# Nanobody side chains at a helix-and-loop site on a DUF4258 protein

A surface that mixes hydrocarbon with charge poses a chemical problem: a binder must cover the nonpolar parts without stripping polar groups of water and leaving them unpaired. Our target, a DUF4258 domain-containing protein from Bacillaceae, offers such a surface, with leucines and arginines on helices beside a polar loop. The binder is a nanobody, numbered sequentially along its chain rather than by an antibody scheme.

Target sequence: MKGKKKEIIKQIQKVLLNKDGIIRVGKHTKDHFIDRGYVRGDIVRCILSGQLNEVQIGWNFRLEKYTPKFVIEGKDLDDNPMVVVLSQDMENIYSVVTIMPPHDRSRFKNCI

Starting nanobody: EVQLVESGGGLVQAGGSLRLSCVASGIIFSDSLLAWYRQPPGNERDWVATIFTDITMYADSVKGRFTVSRDNAKNTLYLQMNSLEPEDTATYYCWDKFKDIWGQGTLVTVSS

In silico complex, binder last:
């Protein structure tokens, strides 16, 4: 399955690089990830530097059915390990389902 | 008023080199996913190269010959094109994916 995983991550990266491609982050997901110190650049860098770890099956709230979830291991902007989980909503659209936090929170300095 | 302006195009002999520039106003490039596209005469725009942070990616047809880079102090994106071939003849465009803004293009003609 290594060859298939490499093809899948290349396709996801192609969507991110394509002029018509979209990676969505919902408001609730965004607010949660800001509290953990993540920014959009962390997600982008993780996907572009990452590898597909596994494909899970999970509920897709937008499509109201079970769909594949793509677990990508990569690096955030500070080179810390990061995991981004994506679901595919359409051929050219992915949504961020969840993010695993970095072990080091040093860049999260803007306390409210 | 966000604008991207390409320059540096021209006529060059096969095997030659050329450096394209794209100067941005109204945005800060350091936070953006930036790309070069090219449109050969009578054809669609084709992806050439992308830069985000320290990550660069290239189309197979230009890999090893072209280098994308940027100068954050000048808010400028570059494309160094070496070992040019007649098939590299095209109008070259810069693109900011996050803002979905294109430049007006600069023409590169590679003669035999």
């Amino acid at each position: 399955m290594k060859g298939k995983k490499k093809e899948i991550i290349k396709q996801i990266q192609k969507v991110l690089l394509n002029k018509d491609g979209i990676i969505r982050v919902g408001k609730h997901t965004k607010d949660h990830f800001i509290d953990r110190g993540y920014v959009r650049g962390d997600i982008v860098r993780c996907i572009l530097s990452g590898q597909l770890n596994e494909v899970q099956i999970g509920w897709n709230f937008r499509l109201e059915k079970y769909t594949p979830k793509f677990v990508i291991e990569g690096k955030d902007l500070d080179d810390n390990p990061m995991v981004v989980v994506l679901s595919q909503d359409m051929e050219n659209i992915y949504s961020v389902v969840t993010i695993m936090p970095p072990h080091d929170r040093s860049r999260f300095k803007n306390c409210i | 008023e966000v604008q991207l302006v390409e320059s540096g195009g021209g006529l060059v002999q096969a095997g030659g080199s050329l450096r394209l520039s794209c100067v941005a106003s109204g945005i800060i490039f350091s936070d953006s996913l930036l790309a070069w596209y090219r449109q050969p005469p009578g054809n669609e725009r084709d992806w050439v190269a992308t830069i985000f942070t320290d990550i660069t990616m290239y189309a197979d047809s230009v890999k090893g010959r072209f280098t994308v880079s940027r100068d954050n102090a000048k808010n400028t994106l570059y494309l160094q094109m070496n070992s040019l071939e007649p098939e590299d003849t095209a109008t070259y465009y810069c693109w900011d994916k996050f803002k979905d803004i294109w430049g007006q293009g600069t023409l590169v003609t590679v003669s035999s």

All structures here are computer predictions, and every outcome is calculated from the modelled interface, not measured.

At the start, the nanobody's CDR2 lies against the target helix bearing Val44, Arg45 and Leu48, while CDR3 meets the target's Leu16 to Gly21 stretch and Arg40. Each round mutates the best design so far, called the reference, and is compared with it. Mutations always refer to the nanobody.

## The target's leucine patch and Lys19

Round 1 introduces Met57Phe, which outperforms the starting design in silico. In CDR2, methionine and phenylalanine both rest against the target's Leu17 and Leu48. Since the partners are unchanged, the gain plausibly comes from a broad, rigid ring covering them better than a flexible chain does. Phe57 joins the reference.

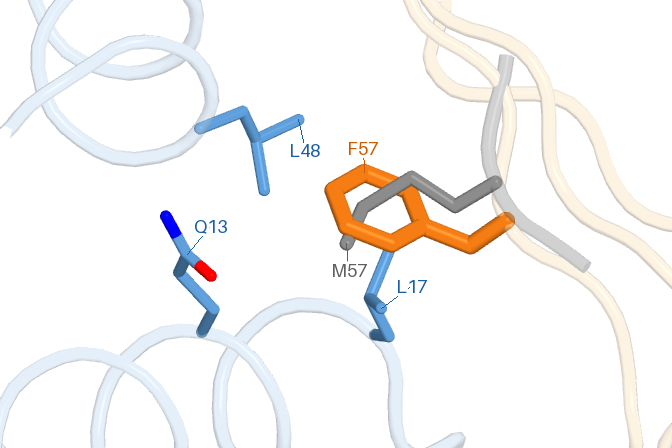
Met57Phe beside target Gln13, Leu17 and Leu48, with the old side chain gray, the new one orange and target residues blue. These views use one predicted model apiece and draw its polar contacts as dashes; some don't hold up in repeat predictions, and the text doesn't count them.

In round 2, Trp95Tyr in CDR3 is predicted to be neutral. Either ring lies against target Lys19. The nanobody's Tyr37 and Lys97 gain hydrogen bonds to the target backbone, while Lys97 loses its bond to Leu16, so the changes may roughly cancel. The reference keeps Trp95.

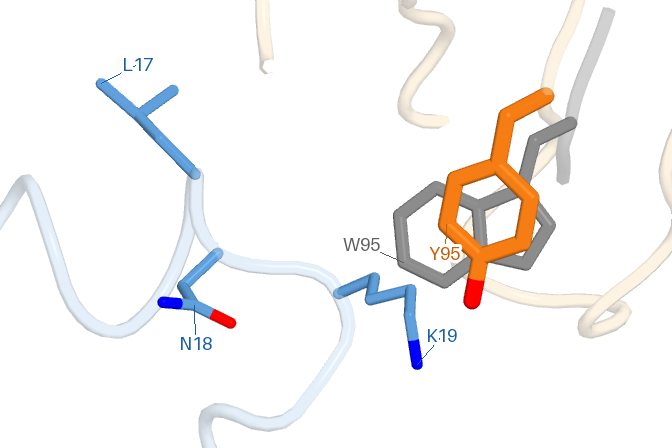
Trp95Tyr with target Leu17, Asn18 and Lys19.

## CDR2 and the target helix around Arg45

Round 3 combines Phe52Leu with Phe57Trp, and computed binding goes down sharply. Phe52 spans the target's Gly41, Val44, Arg45, Leu48 and Leu77; leucine gives up Gly41 and Leu48. Trp57 retains Leu48 but leaves Leu17. The nanobody's Thr53 hydrogen bond and Asp54 salt bridge to Arg45 also disappear, suggesting a wider disturbance of CDR2 that we cannot assign to either mutation.

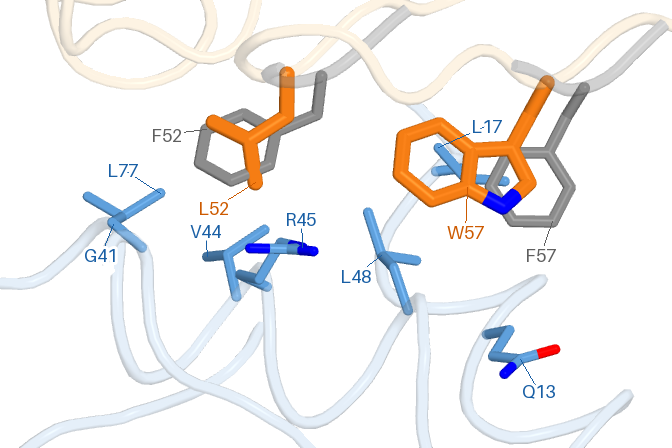
Phe52Leu and Phe57Trp with target Leu17, Gly41, Val44, Arg45, Leu48 and Leu77.

Phe52Glu alone, in round 4, leaves computed binding about level. Glutamate touches only Arg45 and Leu48 on the target, and the nanobody's Thr53 and Ile55 lose contacts with Arg45. However, the new carboxylate forms a salt bridge to that arginine, which may compensate for the lost nonpolar coverage. Phe52 stays.

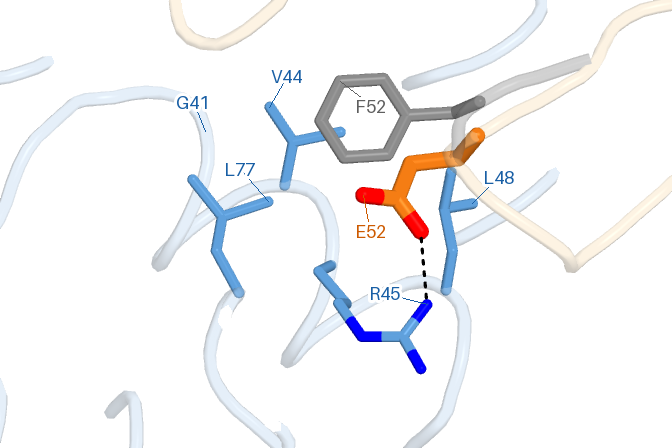
Phe52Glu with target Gly41, Val44, Arg45, Leu48 and Leu77.

Round 5 pairs Asp54Phe with Phe57Val and ranks far lower. The model cannot place this variant reliably, so its contacts are unknown. Chemically, it removes an acidic partner of target Arg45 and shrinks the side chain covering Leu17 and Leu48; either could be costly.

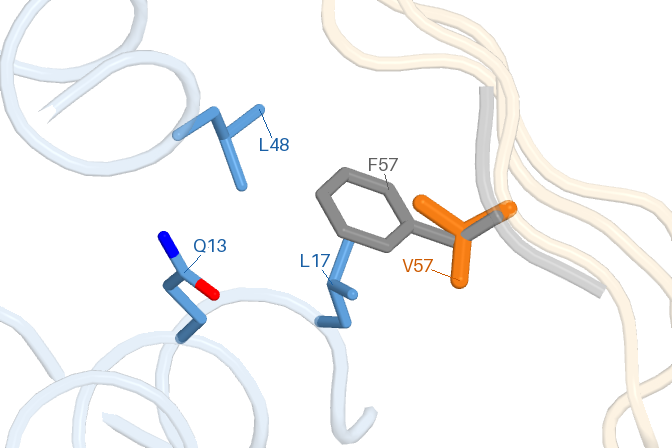
Phe57Val with target Gln13, Leu17 and Leu48.

For round 6 the mutations are Asp54Gln and Lys97Leu, predicted to be strongly deleterious together. No dependable binding geometry emerges. Glutamine lacks the charge for a salt bridge to target Arg45, and leucine cannot supply the hydrogen bonds that lysine donates to the backbone of target Leu16, Asn18 and Gly21. This round cannot separate those losses.

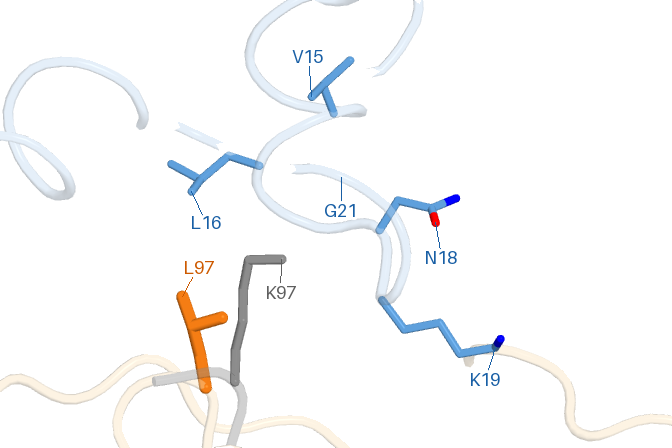
Lys97Leu, with the variant laid onto the earlier design's pose, near target Leu16, Asn18 and Gly21.

Round 7 joins Phe52Glu to Phe57Trp and underperforms badly in silico, leaving the complex's arrangement uncertain. Because Phe52Glu alone is neutral, suspicion falls on the tryptophan, by itself or in combination. Its larger ring system may fit poorly over the target's Leu17 and Leu48.

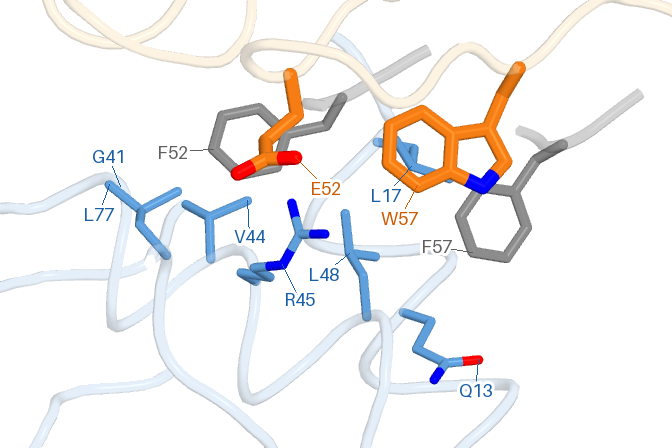
Phe52Glu and Phe57Trp with target Leu17, Val44, Arg45 and Leu48.

## The nonpolar surface from Leu17 to Val44

With Phe57Ile and Phe98Thr in round 8, computed binding falls steeply, and the prediction settles on no trustworthy placement. In the reference, Phe57 covers the target leucines and CDR3's Phe98 lies against target Arg40 and Val44. Both replacements are shorter and branch close to the backbone, so they may fail to reach those surfaces.

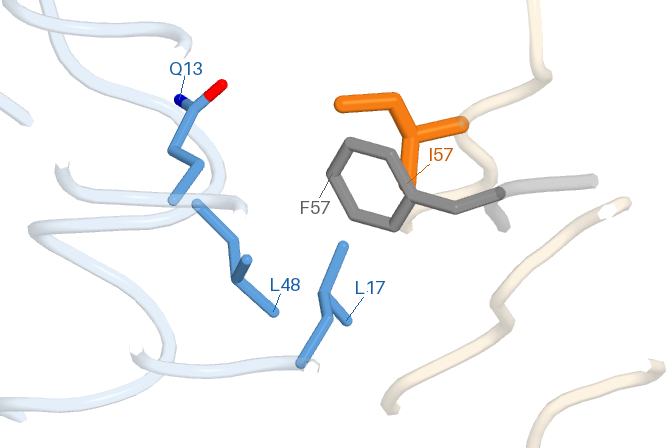
Phe57Ile with target Gln13, Leu17 and Leu48.

Round 9, Leu33Val with Phe98His, ranks lower than the reference. In CDR1, Leu33 contacts target Leu16, whereas valine only grazes Val44. Histidine, smaller and more polar than phenylalanine, keeps just a faint contact with target Arg40. The nanobody's Lys97 also loses its hydrogen bond to Leu16. A new salt bridge from nanobody Asp100 to target Lys19 apparently cannot make up the difference.

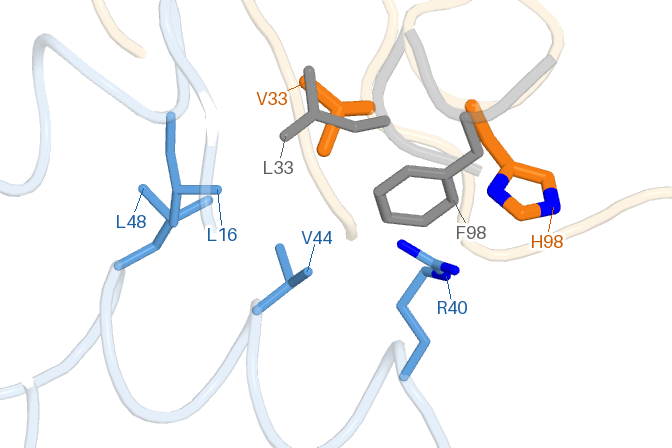
Leu33Val and Phe98His with target Leu16, Arg40, Val44 and Leu48.

Asp54Lys and Phe57Ala, the mutations of round 10, are predicted to be severely deleterious. The binding geometry is unresolved, but two explanations are reasonable: lysine brings positive charge toward target Arg45, and alanine leaves little to cover Leu17 and Leu48.

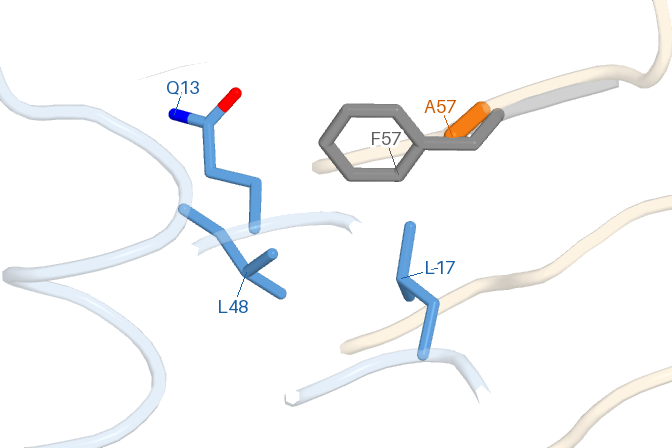
Phe57Ala with target Gln13, Leu17 and Leu48.

Round 11 brings Leu33Met and Phe98Ile, and the variant ranks much lower. Methionine brushes target Leu16, Leu17, Val44 and Leu48 only lightly, and isoleucine finds no lasting partner where Phe98 meets Arg40 and Val44. Nanobody Lys97 loses its hold on Leu16 too. Hydrophobic character alone seems insufficient without a suitable shape.

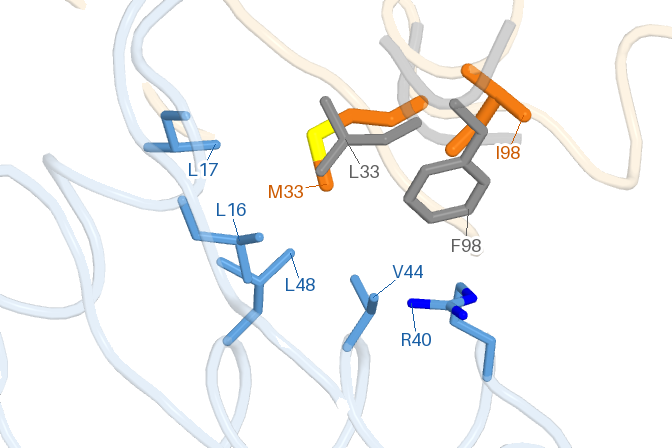
Leu33Met and Phe98Ile with target Leu16, Leu17, Arg40, Val44 and Leu48.

In round 12, Phe52Ser with Phe98Met sends computed binding far down. Serine only skims target Val44 and Leu48, offering neither phenylalanine's coverage nor glutamate's charge. Methionine keeps Arg40 and Val44 and adds target Ile23, but the whole nanobody shifts, and its Trp102 leaves target Lys19. A side chain can thus gain a partner while the interface deteriorates.

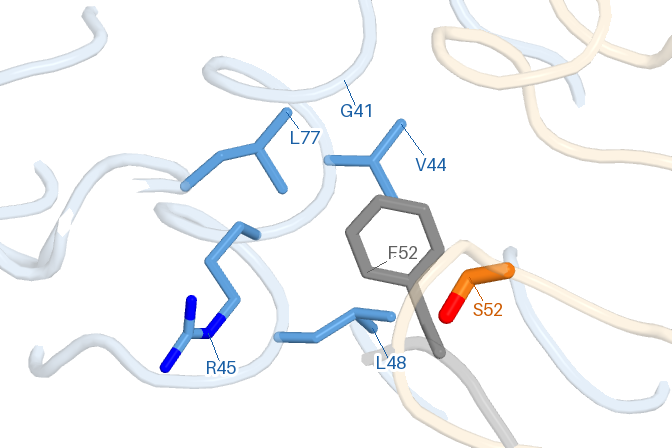
Phe52Ser with target Gly41, Val44, Arg45, Leu48 and Leu77.

Round 13 makes Phe52Tyr and Phe57Met, which underperform by a wide margin in silico. Tyrosine preserves most of the old ring's contacts and hydrogen bonds to the backbone of target Gly41. Met57 touches target Gln13 and Leu17 but misses Leu48, and nanobody Ile55 loses Arg45. Undoing round 1 probably contributes, although the contacts do not readily explain so large a drop.

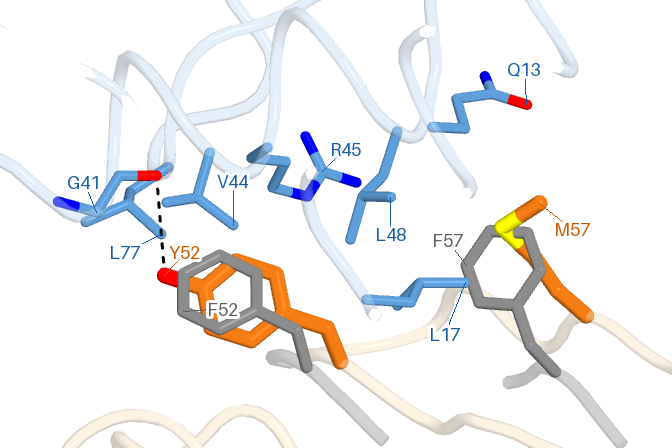
Phe52Tyr and Phe57Met with target Gln13, Leu17, Gly41, Arg45 and Leu48.

## The interface rim and the target's loop backbone

Round 14 introduces Asp31Glu and Ile55Leu, and computed binding goes up. Position 31 in CDR1 has no persistent target contact with either acid. Leu55 in CDR2 keeps isoleucine's contacts with target Leu48 and Ser49 but drops Arg45. These contacts do not account for the gain, and neither mutation is tested alone. Both enter the reference.

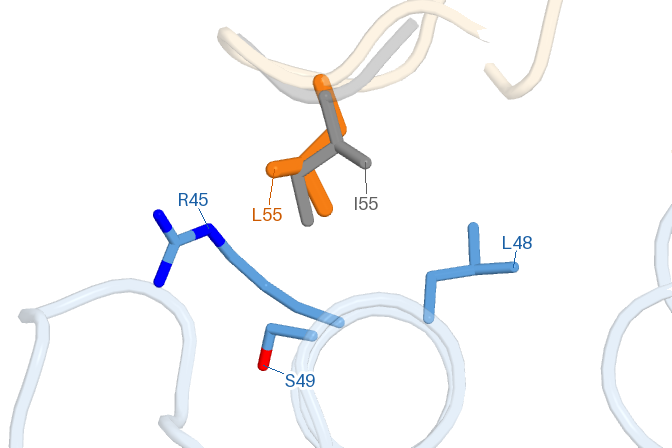
Ile55Leu with target Arg45, Leu48 and Ser49.

Lys97Leu by itself, in round 15, is predicted to be strongly deleterious, and the nanobody can no longer be positioned with confidence. Lysine's ammonium group donates hydrogen bonds to backbone carbonyls of target Leu16, Asn18 and Gly21, where a helix gives way to a loop. Leucine would leave those oxygens without that partner. This mutation could therefore be enough to explain round 6.

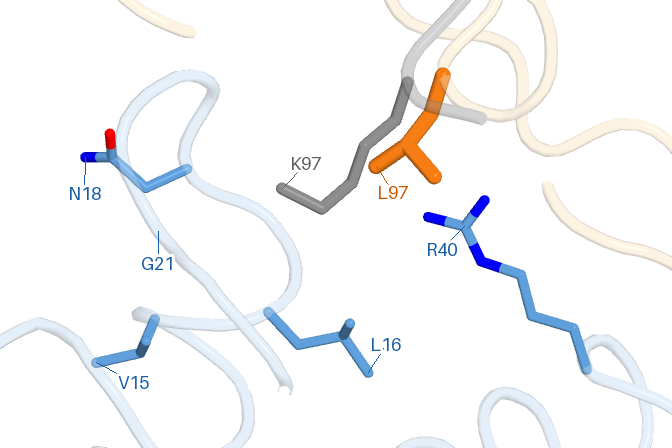
Lys97Leu with target Val15, Leu16, Asn18, Gly21 and Arg40.

Round 16 combines Leu33Phe with Lys97Arg and outperforms the reference in silico. In that reference, Leu33 only grazes target Val44 and Leu48; phenylalanine settles against both, along with Leu16 and Leu17. Arginine preserves the backbone hydrogen bonds to Leu16, Asn18 and Gly21, though not lysine's nonpolar contact with Leu16. A ring bridging the two helices is an attractive explanation, but the credit belongs to the pair, and both are carried forward.

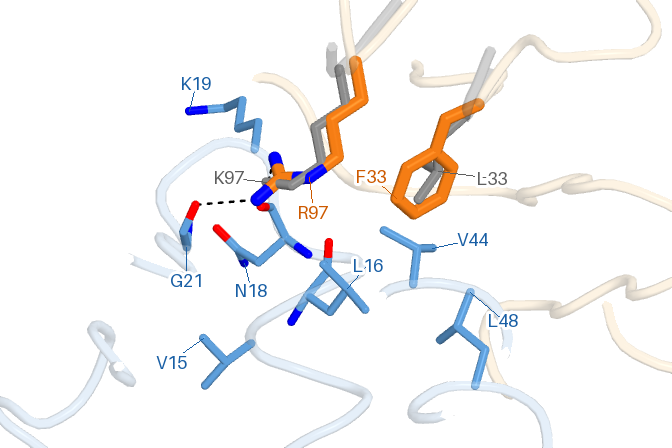
Leu33Phe and Lys97Arg with target Leu16, Asn18, Gly21, Val44 and Leu48.

In round 17, Arg97Phe ranks far lower and yields no credible placement on the target. The ring has bulk but cannot donate hydrogen bonds to the target's carbonyls. Together with the leucine result, this suggests that position 97 needs a long, positively charged donor. Arg97 stays.

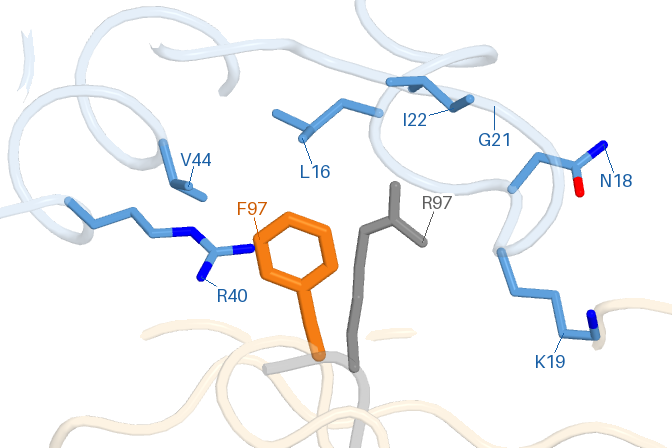
Arg97Phe with target Leu16, Asn18, Lys19, Gly21 and Arg40.

## What the site asks of a binder

The best design comes from round 16 and carries Asp31Glu, Leu33Phe, Ile55Leu, Met57Phe and Lys97Arg. It far outperforms the starting nanobody in silico, with a confidently predicted interface.

Final nanobody: EVQLVESGGGLVQAGGSLRLSCVASGIIFSESFLAWYRQPPGNERDWVATIFTDLTFYADSVKGRFTVSRDNAKNTLYLQMNSLEPEDTATYYCWDRFKDIWGQGTLVTVSS

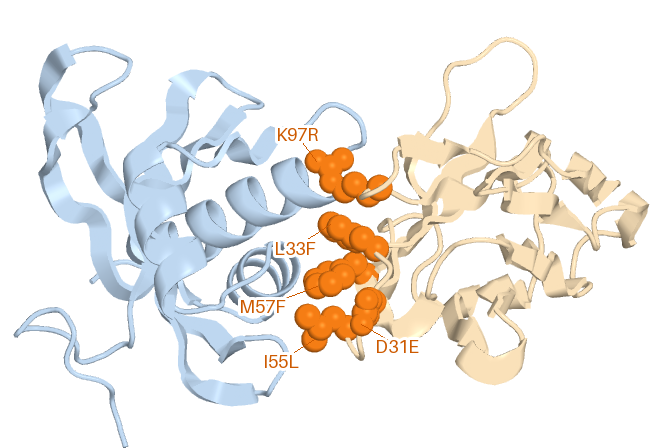
The whole final complex, with the target pale blue, the nanobody pale orange and side chains that differ from the start as orange spheres.

The predictions favor broad nonpolar coverage of the target's Leu16, Leu17, Val44 and Leu48. Phenylalanine at nanobody position 57 has direct support, while Phe33 and Leu55 are supported only within paired changes. Phe52 covers the neighboring helix, although glutamate paired with target Arg45 ranks about equally. Phe98 lies against Arg40 and Val44, and either tryptophan or tyrosine at 95 serves beside target Lys19.

On the polar side, the predictions favor lysine or arginine at nanobody position 97, facing the target's backbone carbonyls, and Asp54 opposite target Arg45.

The clearest thing to avoid is a hydrophobic residue at 97. Variants that remove the acid at 54 or replace phenylalanine at 57 or 98 also rank lower, though each carries a second mutation, so those cautions are less certain.